# Nanobody side chains at the surface of a bacterial HPr domain

A binder must pay for the water it strips from its partner, covering greasy side chains while offering new partners to the polar groups it buries. The site on this bacterial HPr domain-containing protein posed both problems, with methionine and isoleucine lying near serines and charged residues. All structures and binding effects described here were computed from models, not measured.

Target sequence: MITKNITVDPASVADASTTAMLVQIASQFDSSIHVKYGERQFNAKSIMGMMTLGITPGAEIAVTADGSDEQGAIDRISDFLSAK

Starting nanobody: EVQLVESGGGLVQPGGSLRLSCAASGRTSGITEMAWFRQAPGQEREFVAGINVGNGKTLYADSVRGRFTNSRDNSKNTLYLQMNSLRAEDTAVYYCAALARLRPGSTDYRAYKLYWGQGTLVTVSS

Structure prediction before any mutation:
């Protein structure tokens, strides 16, 4: 189980397209993946959960991955959120 | 593999109504969520409405709450979007999306795939 704190790139746009892409990326991994933002935590493999979460540019979130491919999941998600 | 085909788009006057359909076919037993997104010319794709297949719970974007109703016919694997009180700003290509398990029935495998339809155009113009 790996938890990584990620600052979402302040220059990126955390709109519905970006959130849907994050769900698509997370969904490809076998690991259980959750995103915590403030007091709220949702399954990264849920469109409705992630749309409810409402991540904004510059947000500090905690991503937890637990499974056989957890390191790959964390790396891929971190790269997506922290870079253009 | 899941295929999604949207239909029901067209030209309508402001204040009018349209009903969009999204027919899901293929390995539909693994679908856990379905949603509508839309993209207006020159704009980013926007979430419109979603539904959890298991419990029927719905979520709406603030811009459409009270005007649009998302519903699903489980027997036909078809998602509907009833759009009432349409406005010019609702003009967009509407896309259906479905989130489905890659290996339905596996207790230890949790990978999913997000499938998209080709879109159906809705034009709201006086």
């Amino acid at each position: 189980m790996i938890t990584k704190n990620i600052t979402v790139d302040p220059a990126s746009v955390a709109d519905a397209s970006t959130t849907a892409m994050l769900v698509q990326i997370a969904s490809q991994f076998d690991s259980s993946i959750h995103v915590k933002y403030g007091e709220r935590q949702f399954n990264a493999k849920s469109i409705m959960g992630m749309m409810t979460l409402g991540i904004t540019p510059g947000a500090e979130i905690a991503v937890t991955a637990d499974g056989s491919d957890e390191q790959g999941a964390i790396d891929r998600i971190s790269d997506f959120l922290s870079a253009k | 593999e899941v295929q999604l085909v949207e239909s029901g788009g067209g030209l309508v006057q402001p204040g009018g109504s349209l009903r969009l359909s999204c027919a899901a076919s293929g390995r539909t037993s693994g679908i856990t969520e379905m949603a509508w997104f839309r993209q207006a010319p020159g704009q980013e794709r926007e979430f419109v409405a979603g539904i959890n297949v298991g419990n029927g719970k719905t979520l709406y974007a603030d811009s459409v709450r009270g005007r649009f109703t998302n519903s699903r016919d489980n027997s036909k694997n078809t998602l509907y979007l009833q759009m009432n009180s349409l406005r010019a700003e609702d003009t967009a290509v509407y896309y259906c999306a479905a989130l489905a398990r890659l290996r339905p029935g596996s207790t230890d495998y949790r990978a999913y795939k997000l499938y998209w339809g080709q879109g159906t155009l809705v034009t709201v113009s006086s």

Residues are numbered sequentially along each chain, not by an antibody scheme. Initially, binder E33 in CDR1 hydrogen-bonded to target S46 and the backbone of I47 and M48, while framework F37 and F47 lay against a hydrophobic patch around target M51. Each candidate carried replacements in the nanobody and was compared with the current lead.

## R110T

In CDR3, R110 hydrogen-bonded through its backbone to target K45. Threonine here was predicted to strengthen binding, and the candidate became the current lead. T110 kept that bond and added a backbone bond to target D30. Elsewhere, binder L99 met target V23, binder R103 formed a salt bridge with target D30, and binder Y109 hydrogen-bonded to target D66. The shorter side chain may have let the loop settle closer.

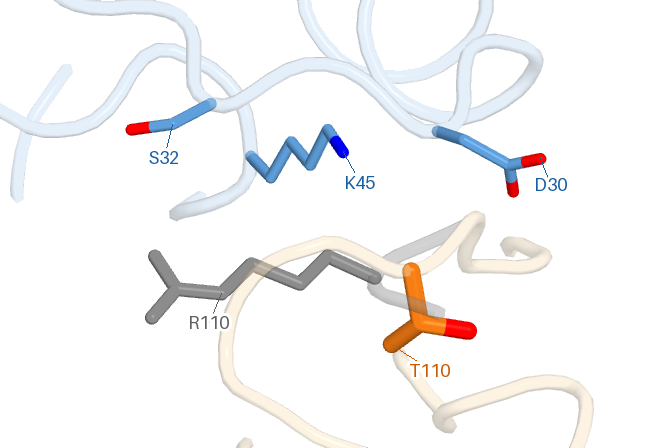
R110T beside target D30, S32 and K45, with the old side chain gray, the new one orange and target residues blue. Here and below, any dashes link polar atoms that lie close in one sampled model; a bond that most other predictions lack is treated as absent in the text.

## Y112G

Y112, also in CDR3, rested against target S27 and K45 and shared a backbone hydrogen bond with S27. Glycine was expected to hurt greatly. No reliable pose emerged, perhaps because glycine removed the packing and loosened the loop.

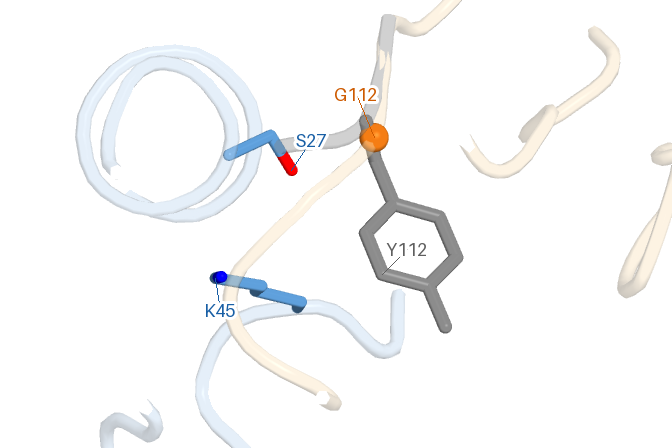
Y112G overlaid on the lead's pose, near target S27 and K45.

## Y112S and L114F

This candidate changed Y112 together with CDR3 L114, which touched target I47. Predicted binding weakened sharply. The nanobody docked differently, with F114 against target S27 and K45 and S112 only grazing target S32 and N43. The larger ring may have competed for the vacated tyrosine site.

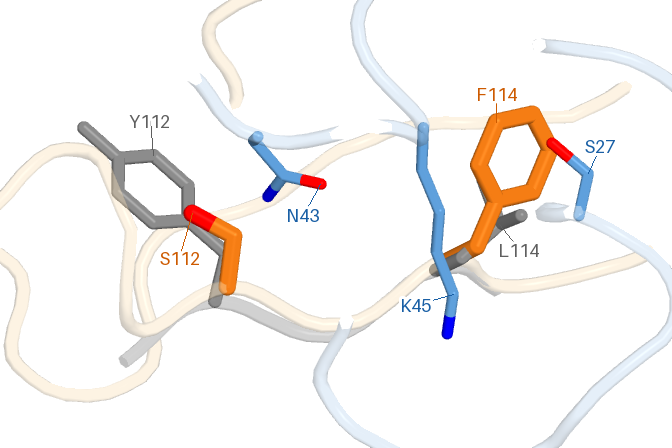
Y112S and L114F superimposed in the candidate's pose, near target S27, N43 and K45.

## G50S and N52L

G50 and N52 in CDR2 only brushed target M48. Replacing both was expected to hurt badly, and no dependable pose was found. Such faint contacts did not explain the loss.

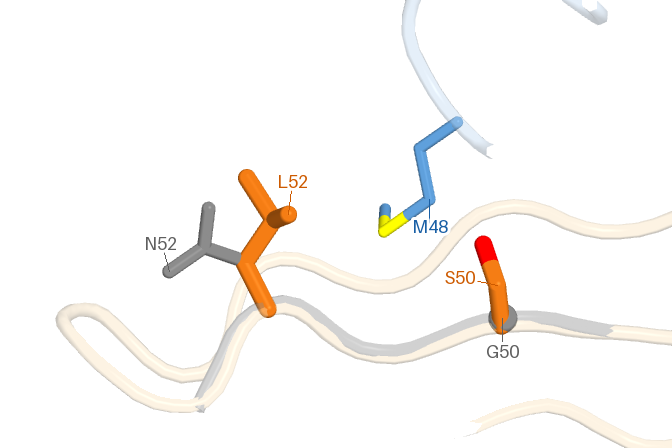
G50S and N52L overlaid on the lead's pose, near target M48.

## Y112P

Proline was next placed at Y112, against target S27 and K45. It was predicted to weaken binding greatly. P112 still touched K45, but the bond to S27 vanished, as did the binder R103 salt bridge. Proline lacks an amide hydrogen and restricts the backbone, either of which could have disturbed the loop.

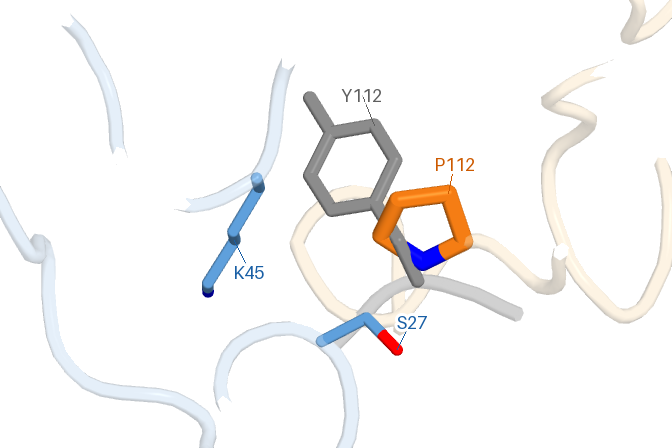
Y112P beside target S27 and K45.

## I51E and R103L

CDR2 I51 scarcely reached target M48, whereas CDR3 R103 paired with target D30. The double replacement was expected to hurt substantially. E51 remained peripheral, L103 had no stable contact, and binder Y109 and T110 lost their bonds to target D66 and D30. Losing the charge pair was a plausible cause, though glutamate at a normally buried position may also have contributed.

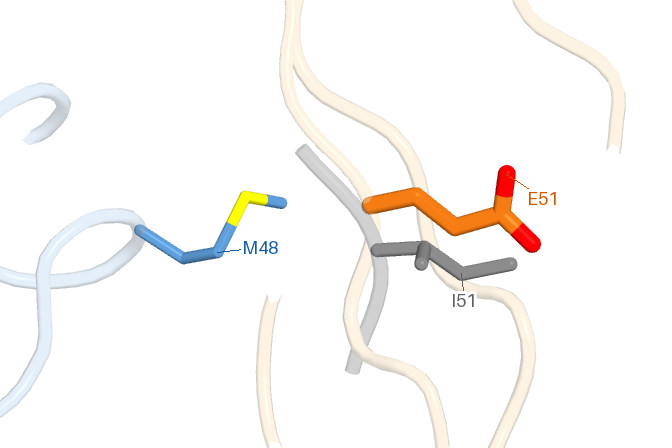
I51E near target M48.

## Y112S

Serine alone now replaced the tyrosine lying on target S27 and K45. Modelled binding was much weaker. S112 made no lasting contact, and binder L99 and Y109 left target V23 and D66. Serine was probably too short to brace the loop.

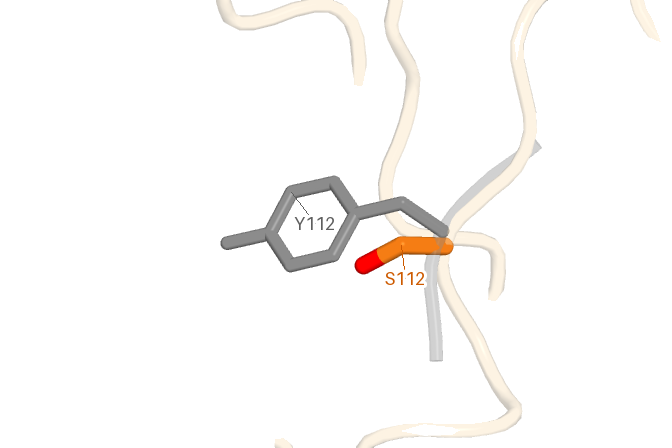
Y112S superimposed in the candidate's pose.

## Y109N

CDR3 Y109 lay against target S32 and D66, hydrogen-bonding to the latter. Asparagine was predicted to weaken binding. N109 touched and hydrogen-bonded to S32 but no longer reached D66, and binder T110 lost its bond to target D30. A small amide apparently could not replace the ring's reach.

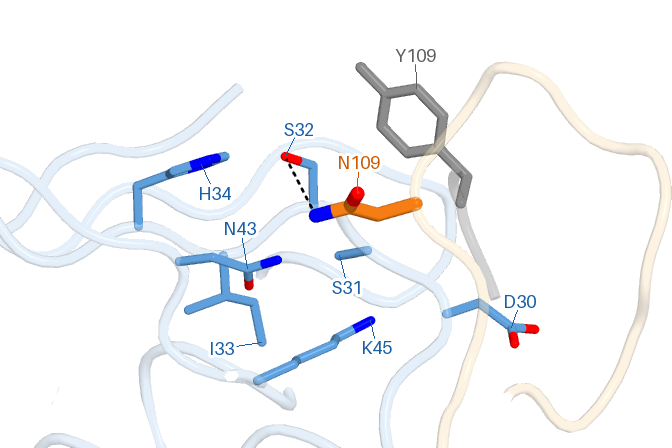
Y109N among target residues including S32, H34 and N43.

## L99H

L99 in CDR3 made a nonpolar contact with target V23. Histidine was expected to hurt considerably. H99 instead hydrogen-bonded to target S27 and the K45 backbone and pressed against K45 and I47. These bonds may not have repaid the cost of burying a polar ring.

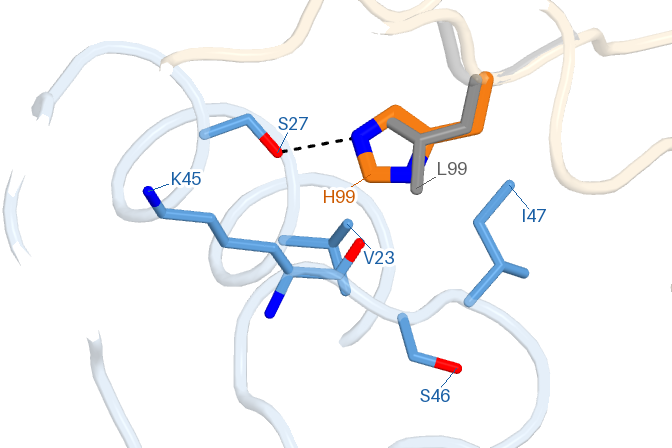
L99H near target V23, S27, K45 and I47.

## E33D

E33 bonded to target S46 and the backbone of I47 and M48. Shortening it to aspartate was predicted to weaken binding severely. In a different pose, D33 hydrogen-bonded to target Q24 and paired with target R76. Glutamate's extra methylene was probably needed to reach the original backbone amides.

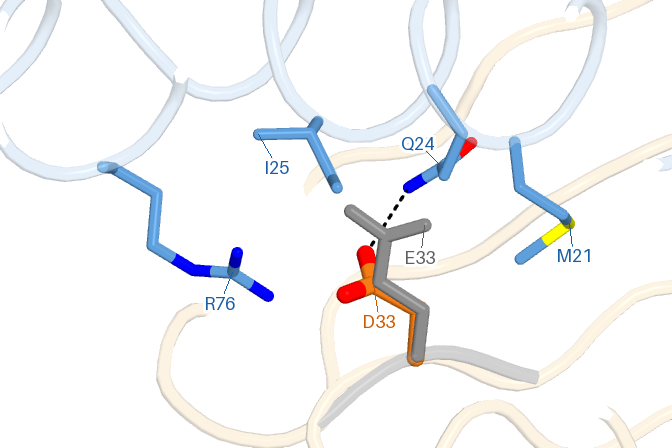
E33D superimposed in the candidate's pose, near target Q24 and R76.

## T110I and Y112Q

T110 made backbone bonds to target D30 and K45, and Y112 leaned on target S27 and K45. Replacing both left predicted binding about unchanged, so the lead stayed. I110 kept only the K45 bond, while Q112 preserved the S27 bond and added one to the K45 backbone. Binder D108 gained bonds to target N43 and K45. Gains and losses seemingly balanced, and tyrosine was dispensable in this combination.

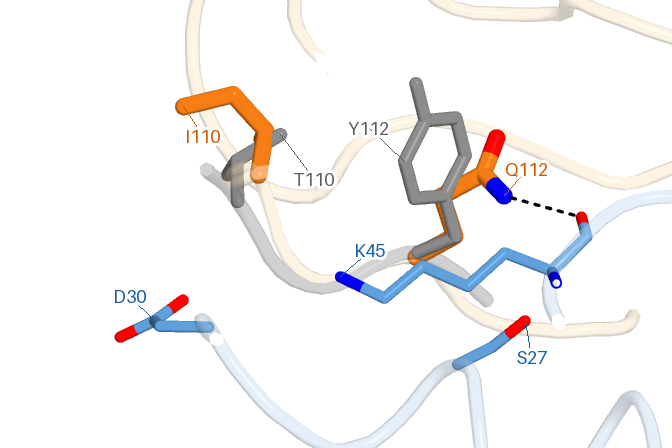
T110I and Y112Q beside target S27, D30 and K45.

## E33H and L99D

These replacements removed the E33 carboxylate at target S46–M48 and the leucine on target V23. A large loss of binding was predicted, with no credible pose. Either the missing anchor or a charge beside valine could have been responsible.

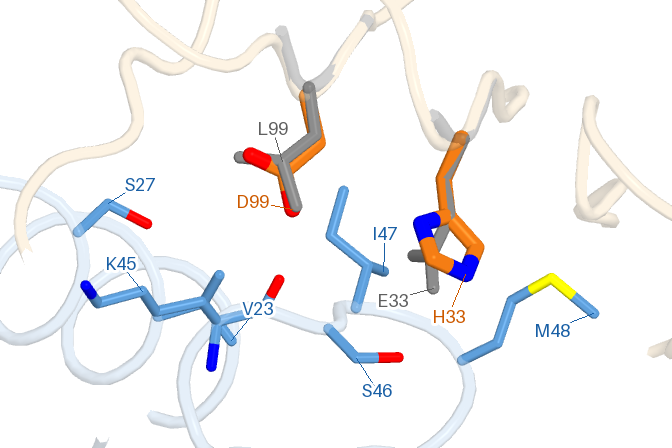
E33H and L99D overlaid on the lead's pose, near target V23 and S46–M48.

## Y109S and T110D

Y109 covered target S32 and D66, and T110 bonded to target D30 and K45. Changing them together was expected to hurt markedly. The pose shifted, with S109 bonding to target S32, I33 and N43 and D110 merely touching S32. Binder F37 left target M51, and the R103 salt bridge broke. The lost ring or an acid near target D30 may have displaced the loop.

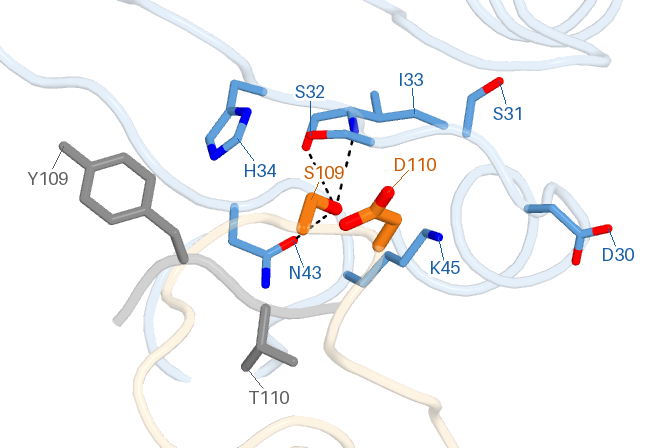
Y109S and T110D superimposed in the candidate's pose, near target D30, S32, I33 and N43.

## A111R and Y112H

CDR3 A111 offered target D30 a backbone bond, beside Y112 on target S27 and K45. This pair of replacements was expected to help, and both entered the current lead. R111 stretched along target Q28, F29 and D30, bonded to the Q28 backbone and formed salt bridges with D30 and D69. H112 retained the tyrosine's contacts. Binder D108 gained bonds to target N43 and K45, although binder Y109 and T110 lost contacts with target D66 and D30. Charge complementarity was a likely benefit, but neither replacement was tested alone.

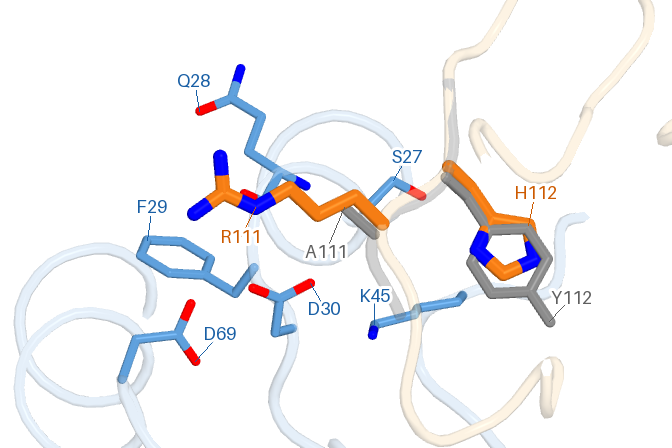
A111R and Y112H beside target S27, Q28, D30, K45 and D69.

## K57E and L114P

K57 in CDR2 skimmed target M48, and L114 rested on target I47. Together, the replacements were predicted to weaken binding greatly. No trustworthy pose resulted. Proline may have distorted the base of CDR3, though the charge reversal could not be excluded.

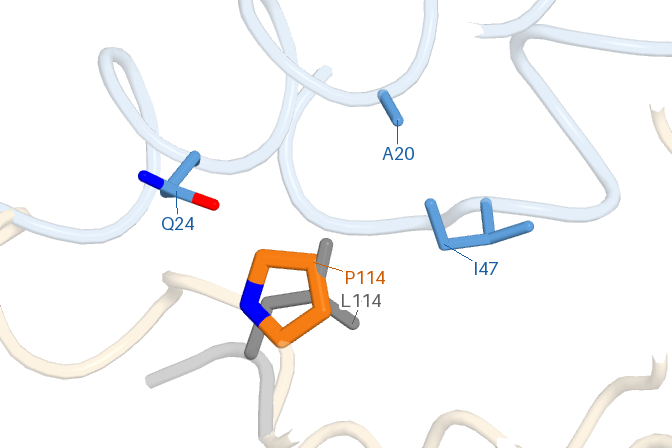
L114P overlaid on the lead's pose, near target A20, Q24 and I47.

## T58R

CDR2 T58 had only marginal contact with target M48. Arginine was expected neither to help nor to hurt, and was not retained. R58 stayed equally marginal, probably facing solvent.

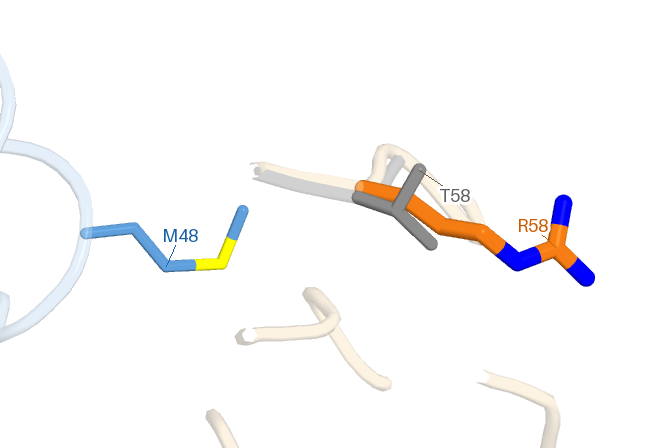
T58R near target M48.

## Y109S and R111A

Y109 touched target S32, and R111 paired with target D30 and D69. Trimming both was expected to hurt heavily. S109 and A111 made only glancing contacts, and binder D108 lost its bond to target N43. Ring packing and salt bridges disappeared together, so their shares could not be separated.

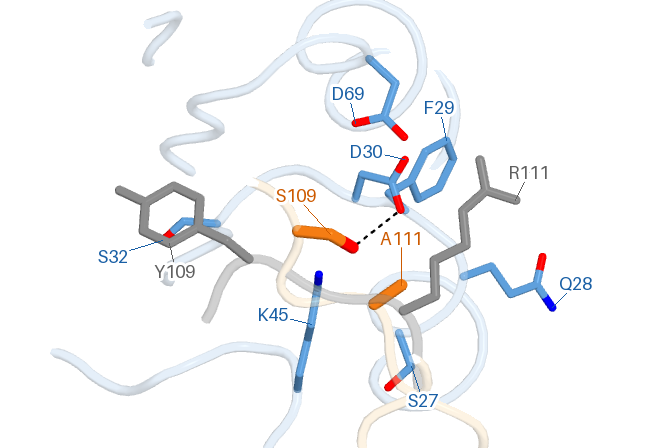
Y109S and R111A near target D30, S32 and D69.

## The resulting design

The best design carried R110T, A111R and Y112H. It was predicted to bind far more strongly than the starting nanobody, with a confidently modelled interface.

Final sequence: EVQLVESGGGLVQPGGSLRLSCAASGRTSGITEMAWFRQAPGQEREFVAGINVGNGKTLYADSVRGRFTNSRDNSKNTLYLQMNSLRAEDTAVYYCAALARLRPGSTDYTRHKLYWGQGTLVTVSS

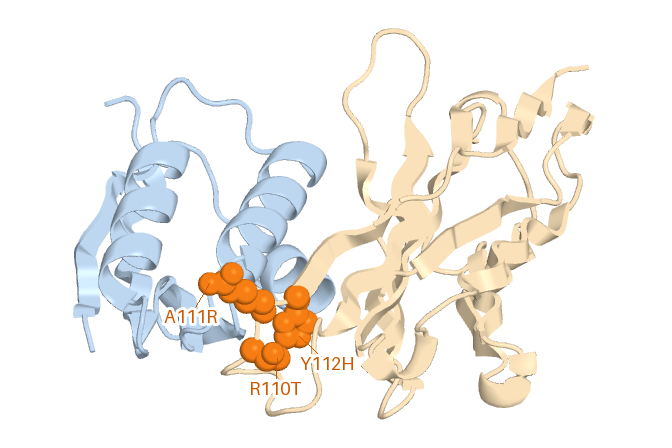
The final complex, with the target pale blue, the binder pale orange and side chains differing from the start as orange spheres.

## What the target wants from a binder

The predictions favored glutamate at binder position 33, long enough to reach target S46 and the adjoining backbone, and leucine at 99 against target V23. Binder F37, F47, L59 and L114 covered the hydrophobic patch of target I47, M48 and M51, although none was varied alone.

Along the polar edge, the favored design placed arginines at binder 103 and 111 near target D30 and D69, tyrosine at 109 over target S32, and threonine rather than arginine at 110. Position 112 suited a sizeable side chain compatible with the backbone bond to target S27: tyrosine or, alongside other replacements, histidine or glutamine.

The predictions argued against glycine, serine or proline at 112, a shorter acid at 33, polar residues at 99 and small ones at 109. Extra hydrogen bonds offered no predicted advantage when they displaced established packing.